# Designing a minibinder for a Bdellovibrio DUF2442 protein

The target is a DUF2442 domain-containing protein from Bdellovibrio sp., or possibly one domain of it.

Target sequence: MSPRAKKVKAVAGYKIEVEFTNGEVKVFDVSQLLDLPVYQPLKNRSYFEKVYIDGGIVQWPNEVDISPDTLYLDSQEVA

Starting 70-residue binder: QFPINFPSLDDVYEARSYYLKRYQKYGDPKALEAFELLHQLRRALKRGEEEKVEELKEKIEKLIEEIEAQ

Here is the predicted structure of the unmutated complex.
Amino acid sequence: MSPRAKKVKAVAGYKIEVEFTNGEVKVFDVSQLLDLPVYQPLKNRSYFEKVYIDGGIVQWPNEVDISPDTLYLDSQEVA
Amino acid sequence: QFPINFPSLDDVYEARSYYLKRYQKYGDPKALEAFELLHQLRRALKRGEEEKVEELKEKIEKLIEEIEAQ
């Protein structure tokens, strides 16, 4: 089971920087999901910036979230 | 496979990630539908919408059986 999120912040573009419980810091590009109906509201920058963590899960208001495996496995390490 | 009765949120998250990946890799429209229903199931679970949860579980179980039969 993939590590859970400990900290998150919105960064430039449609990217989020996530610190995981295993100490890794990775960047996830949300733009790869924006064609899906559930994620299309994230195109609004104000809404995108409201990203937070609840129960180790990265999410946005109105119960929009990203599955932990998707988040961890498709993120890139910060070099 | 994951338990198709989804006894925990972790099981919902695993299945949702699996079907998203299947859709991204193969373009299977049933996988996209499974992903969307599993998102709705997570929402219904968090909101305590018990009737909706049972309806979604039943619908998702049937869809998963169709996908695995292809």
């Amino acid at each position: 089971m993939s590590p859970r999120a400990k900290k998150v912040k919105a960064v430039a573009g449609y990217k989020i920087e996530v610190e995981f419980t295993n100490g890794e810091v990775k960047v996830f590009d949300v733009s790869q999901l924006l064609d899906l109906p559930v994620y299309q509201p994230l195109k609004n920058r104000s809404y995108f910036e409201k990203v937070y963590i609840d129960g180790g899960i990265v999410q946005w208001p109105n119960e929009v979230d990203i599955s932990p495996d998707t988040l961890y496995l498709d993120s890139q390490e910060v070099a | 496979q994951f338990p198709i009765n989804f006894p925990s949120l972790d099981d919902v998250y695993e299945a949702r990630s699996y079907y998203l990946k299947r859709y991204q890799k193969y373009g299977d429209p049933k996988a996209l539908e499974a992903f969307e229903l599993l998102h709705q199931l997570r929402r219904a679970l968090k909101r305590g919408e018990e009737e909706k949860v049972e309806e979604l579980k039943e619908k998702i179980e049937k869809l998963i059986e169709e996908i695995e039969a292809q």

The target's site combines a hydrophobic patch (L33, L36, V38, Y39) with an acidic stretch (E63, D65, D69, D74), faced by the binder's first two helices. All structures and outcomes here are computed, and none has been measured.

Each mutant is built on and compared with the reference, the best design so far. Its edits carry forward only if it improves on that reference. Residues are the binder's unless marked as the target's.

## E14R/R16K/S17T

Does E14R/R16K/S17T bring about stronger binding than the starting design's?

Prediction: No; modelled binding roughly matches the reference. On helix 1, K16 keeps the salt bridge to target D65, and T17 still hydrogen-bonds to target T70. New packing may offset the hydrogen bonds that are lost.

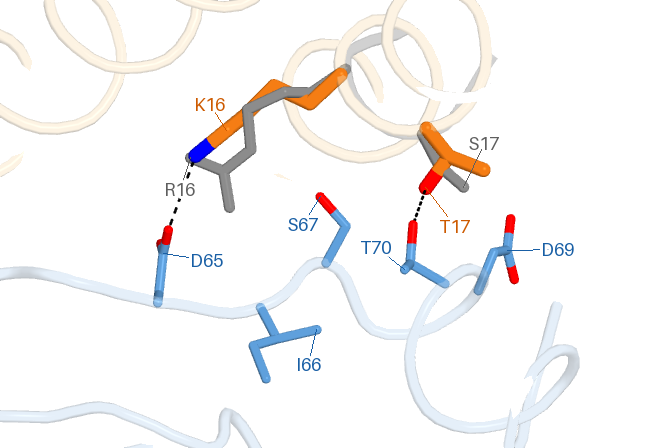
S17T and R16K near target D65, S67 and T70, with old side chains gray, new ones orange and target residues blue. Dashes in these pictures mark polar contacts in a single prediction; the text follows the consensus of the predictions, so the two can differ.

## R16Y/Y23P/E50R

Would R16Y/Y23P/E50R be a stronger or a weaker candidate for binding?

Prediction: Much weaker, it seems, with no reliable placement on the target. Tyrosine cannot reproduce R16's salt bridge to target D65, and proline may disrupt helix 1.

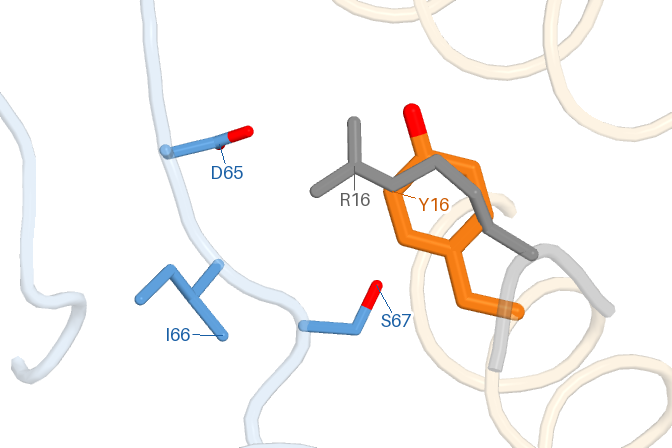
R16Y, overlaid on the reference's pose, near target D65 and S67.

## Y13Q/E14Q/Q24L

How would Y13Q/E14Q/Q24L change the interaction with the target?

Prediction: It would weaken it. Q13 preserves hydrogen bonds to target D65 and S67 but loses tyrosine's packing against target I57, suggesting that the ring matters. Positions 14 and 24 remain peripheral.

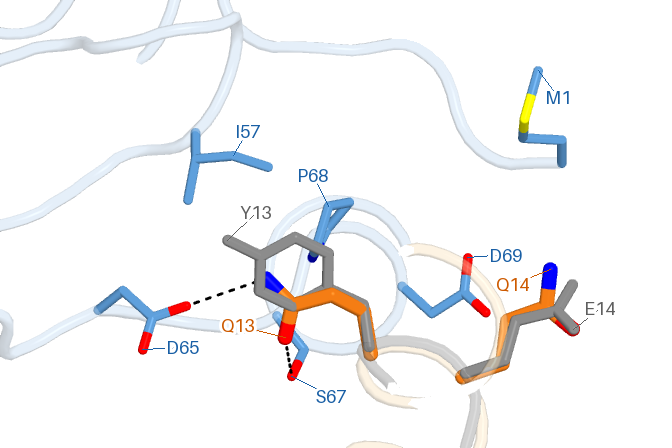
Y13Q and E14Q near target I57, D65, S67 and D69.

## Y13D/S17K/R47Y

Would Y13D/S17K/R47Y make the binder better?

Prediction: Probably not; it looks far worse, and its bound position is uncertain. Aspartate in place of the Y13 ring could repel target D65, while Y47 lacks the charge that paired with target E63.

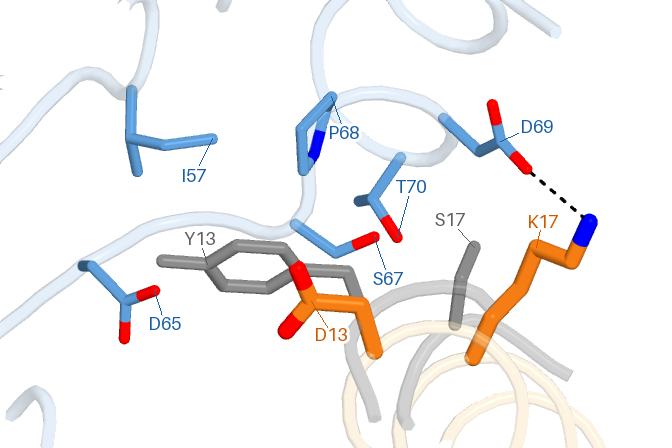
Y13D and S17K with target I57, D65 and T70.

## H39Y/K46R/I64V

Is there any binding benefit from H39Y/K46R/I64V?

Prediction: Yes, a predicted benefit, and all three edits enter the reference. On helix 2, Y39 keeps histidine's contact with target V38, adds packing against target Y39, and hydrogen-bonds to the target backbone at D65 instead of E63. R46 trades a salt bridge with target D54 for one with target D65, which R42 gives up. V64 lies off the interface. The larger ring plausibly fills the hydrophobic patch better, though no edit is isolated.

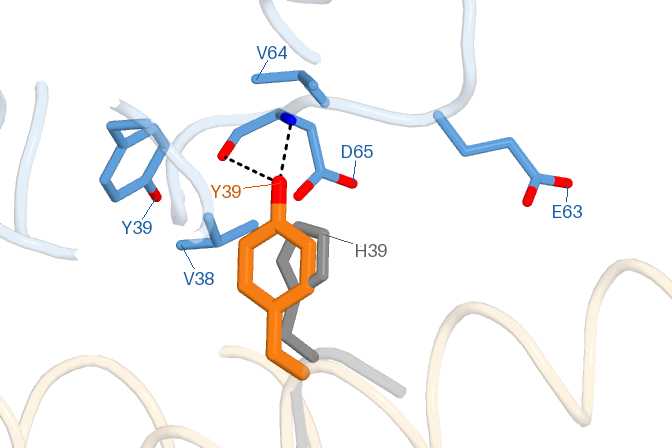
H39Y near target V38, Y39 and D65.

## Q1N/A15G/S17H

Could Q1N/A15G/S17H give the binder a tighter hold?

Prediction: Yes, a tighter hold is expected, and this mutant becomes the reference. H17 retains serine's hydrogen bonds to target T70 while its ring rests against target D69, T70 and L73. Combining polarity with packing may help, although N1 and G15, which make no lasting contact, could contribute indirectly.

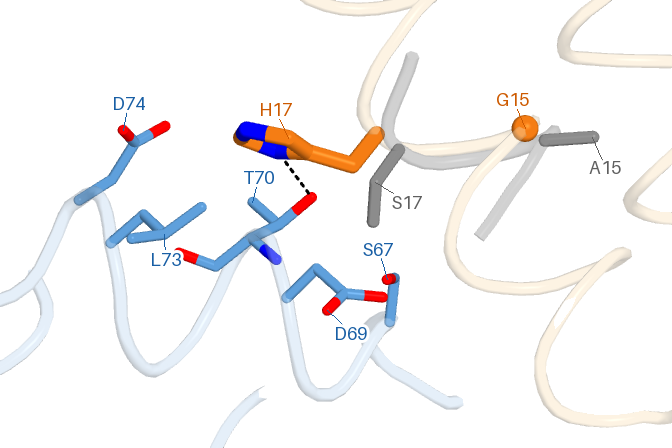
S17H and A15G with target D69, T70 and L73.

## R16E/R42A/E68N

Does R16E/R42A/E68N bring about stronger binding than the reference's?

Prediction: No; computed binding is about the same. E16 replaces a salt bridge to target D65 with a like charge nearby, while R42 had little contact to lose. New bonds from R43 to target N62 and E63 may compensate.

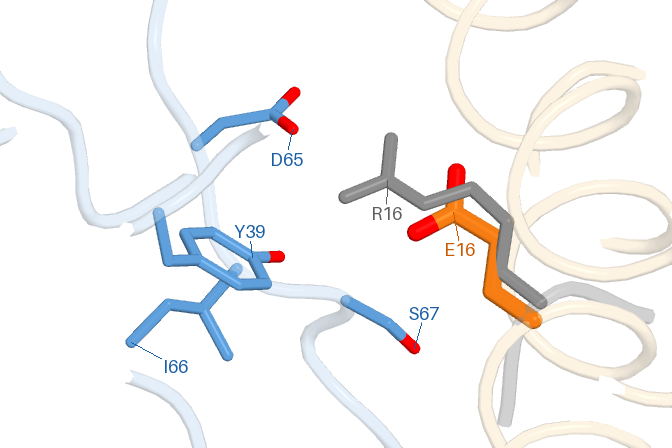
R16E near target D65 and S67.

## P7D/R47K/L63V

Would P7D/R47K/L63V be a stronger or a weaker candidate?

Prediction: Neither; it seems equivalent. The shorter K47 loses the salt bridge to target E63, and R42 takes over target D65 from R46. D7 and V63 lie outside the interface.

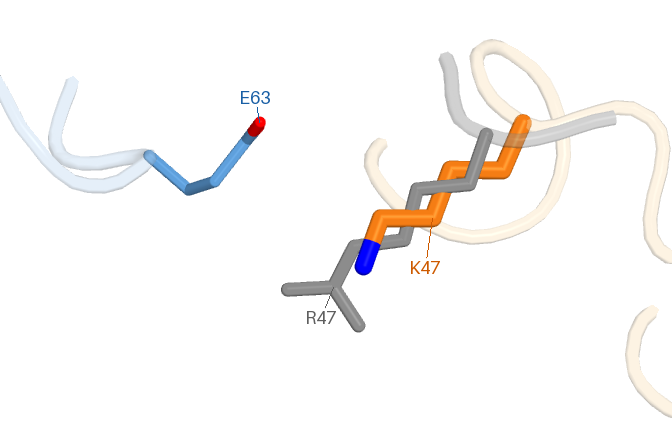
R47K near target E63.

## L20Q/Q24M/R46M

How would L20Q/Q24M/R46M change the interaction?

Prediction: It would likely weaken it. Q20 and M24 both reach target L36, but leucine's contact with target L33 disappears, and uncharged M46 leaves target E63 and D65. Either loss could matter, even with R42 now pairing with target D65.

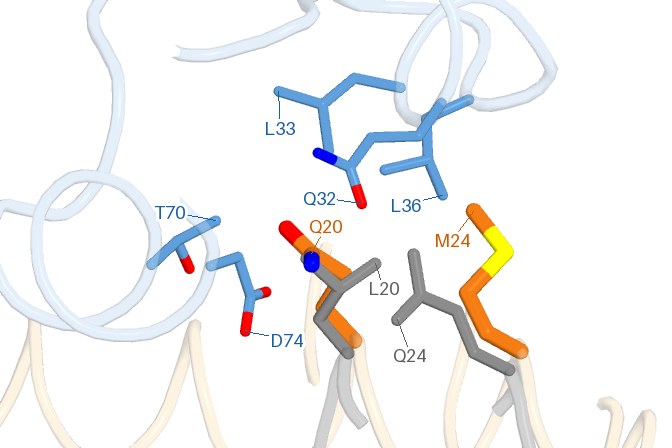
L20Q and Q24M near target L33 and L36.

## E14R/R16H/H17N

Would E14R/R16H/H17N make the binder better?

Prediction: Probably not; it looks worse. Position 14 loses its backbone hydrogen bond to target D69, H16 drops arginine's bonds to target Y39 and D65, and the smaller N17 no longer reaches target L73. The cost may be spread along helix 1.

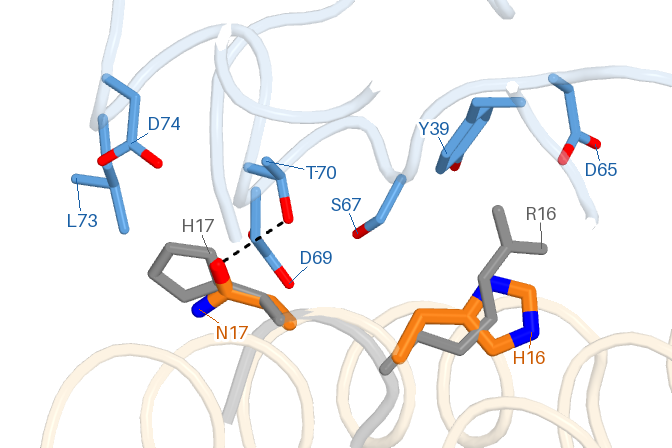
H17N and R16H near target D65, T70 and L73.

## H17T/L20F/K21M

Is there any binding benefit from H17T/L20F/K21M?

Prediction: None. It is a large predicted liability. F20 touches more of the target, but T17 loses packing against target T70 and L73 despite keeping its hydrogen bonds. Neutral M21 also forfeits the salt bridge to target D74.

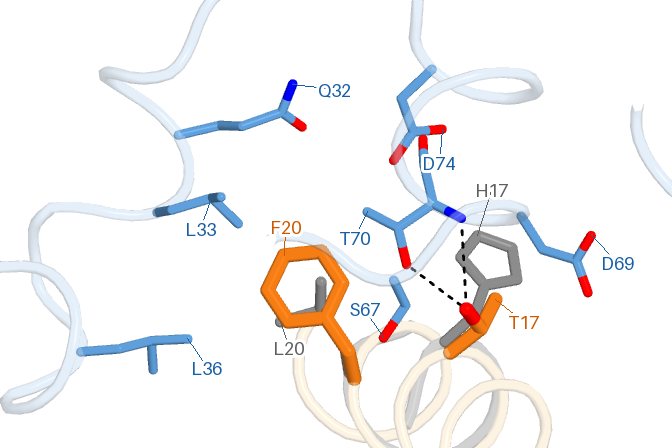
H17T and L20F near target L33, L36 and T70.

## D10F/Y13R/L20W

Could D10F/Y13R/L20W give the binder a tighter hold?

Prediction: No, a far looser hold is expected, and no dependable complex emerges. Possible causes include losing D10's salt bridge to target R4, removing the Y13 ring, and crowding target L33 with tryptophan.

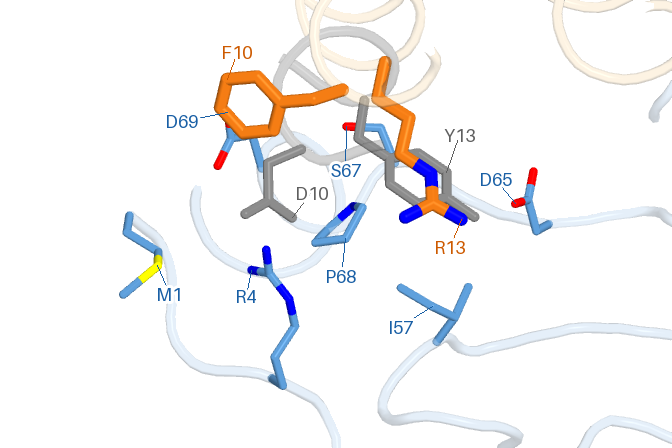
Y13R and D10F with target M1, R4, I57 and D65.

## L32V/R42Y/R47F

Does L32V/R42Y/R47F bring about stronger binding?

Prediction: No, modelled binding weakens sharply. F47 lies against target E63 but cannot pair with its charge, while V32 and Y42 only graze the target. Binder Y39 also stops packing against target Y39. These changes do not clearly explain so large a drop.

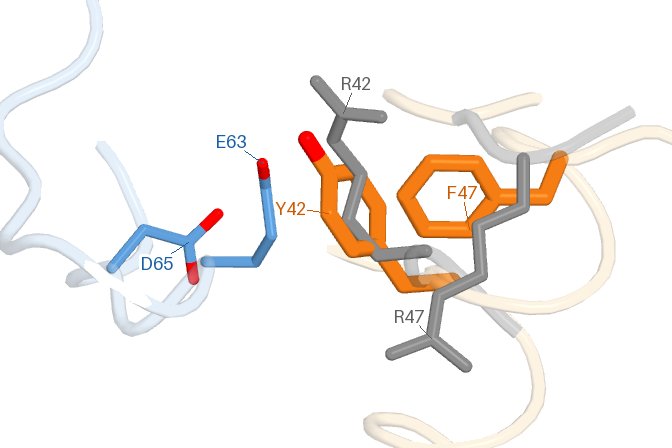
R42Y and R47F near target E63 and D65.

## L20F/Y39W/R47K

Would L20F/Y39W/R47K be a stronger or a weaker candidate?

Prediction: Neither; it seems comparable. W39 keeps tyrosine's packing and adds target V64, but loses the hydrogen bond to target D65. F20 extends from target L33 to L36. Salt bridges pass from positions 46 and 47 to R42 and R43, so gains and losses may cancel.

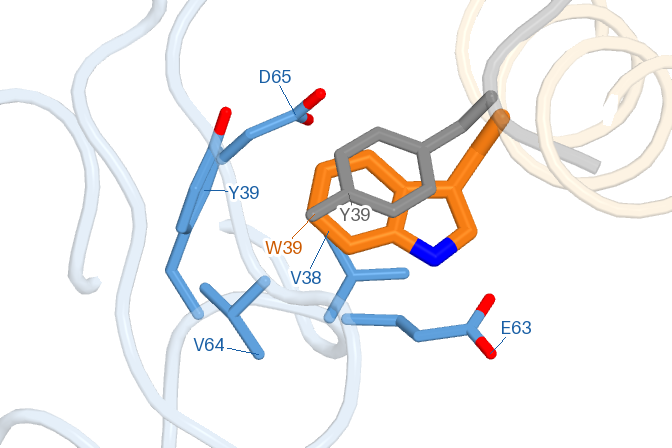
Y39W near target V38, Y39 and V64.

## E14Q/H17Q/Q24K

How would E14Q/H17Q/Q24K change the interaction?

Prediction: It would weaken it. Q17 lacks histidine's hydrogen bonds to target T70 and its contact with target L73, and Q14 barely meets target D69. K24 gains a salt bridge to target D35, apparently too little when L20, K21 and Y23 also lose contacts.

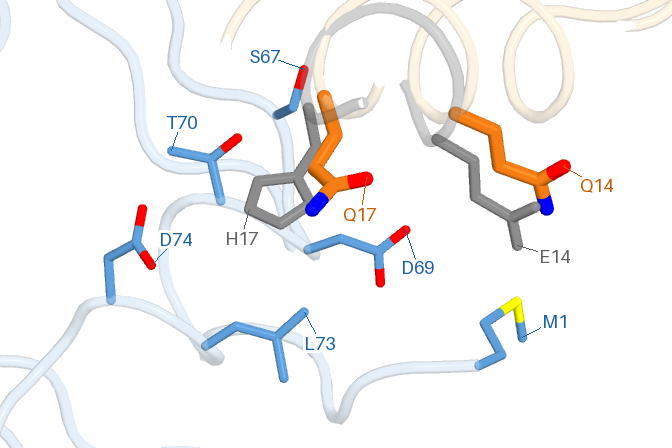
H17Q and E14Q near target D69, T70 and L73.

## H17Y/R46K/R47K

Would H17Y/R46K/R47K make the binder better?

Prediction: Probably not; it looks worse. Y17 covers the same residues as histidine without hydrogen-bonding to target T70, so a ring alone may not suffice. K46 also loses the salt bridge to target D65, although K47 still pairs with target E63.

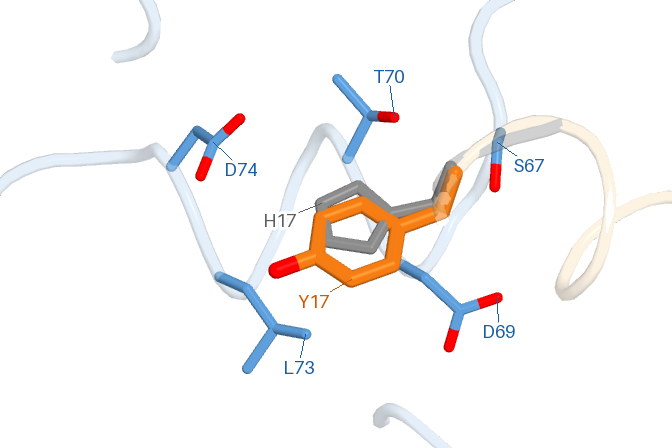
H17Y near target D69, T70 and L73.

## L20M/F35I/Y39Q

Is there any binding benefit from L20M/F35I/Y39Q?

Prediction: None; the computed penalty is large. Neither I35 nor Q39 packs against target Y39, and I35 also loses target V38. Removing both rings probably leaves the hydrophobic patch poorly covered, even though M20 adds contact with target L36.

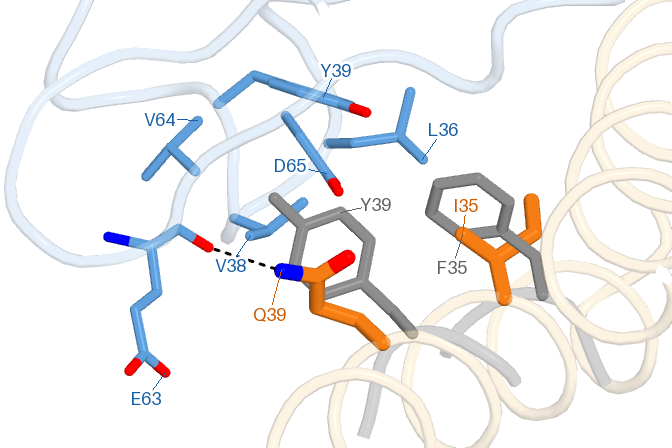
Y39Q and F35I near target L36, V38 and Y39.

## What this target wants

The best design overall carries Q1N/A15G/S17H/H39Y/K46R/I64V.

Final sequence: NFPINFPSLDDVYEGRHYYLKRYQKYGDPKALEAFELLYQLRRALRRGEEEKVEELKEKIEKLVEEIEAQ

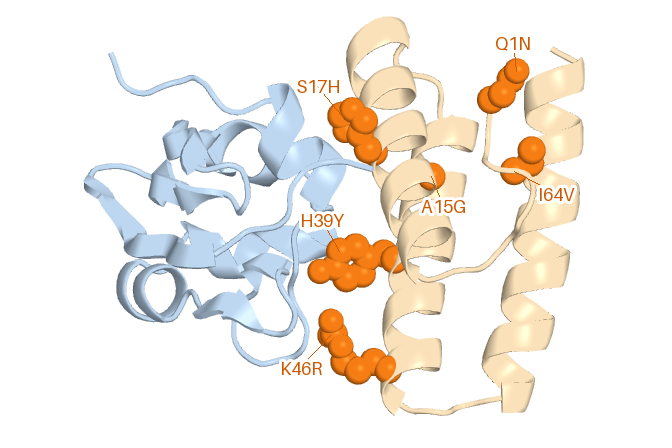
The final complex, with the target pale blue, the binder pale orange and side chains that differ from the start as orange spheres.

On helix 1, the predictions favor rings that both pack and hydrogen-bond: Y13 against target I57, D65 and S67, and H17 against target T70 and L73. They also favor a hydrophobic side chain at 20 beside target L33. The best design keeps D10 and K21 paired with target R4 and D74.

On helix 2, they favor aromatics over target V38 and Y39, with phenylalanine at 35 and tyrosine, or perhaps tryptophan, at 39. Positive side chains among 42, 43, 46 and 47 suit target E63 and D65 and seem partly able to substitute for one another. Position 16 on the neighboring helix appears more tolerant than its salt bridge suggests.

The predictions argue against removing the interface rings, putting proline in helix 1, or making 21, 46 or 47 hydrophobic. Because every mutant combines edits, each of these preferences remains an inference.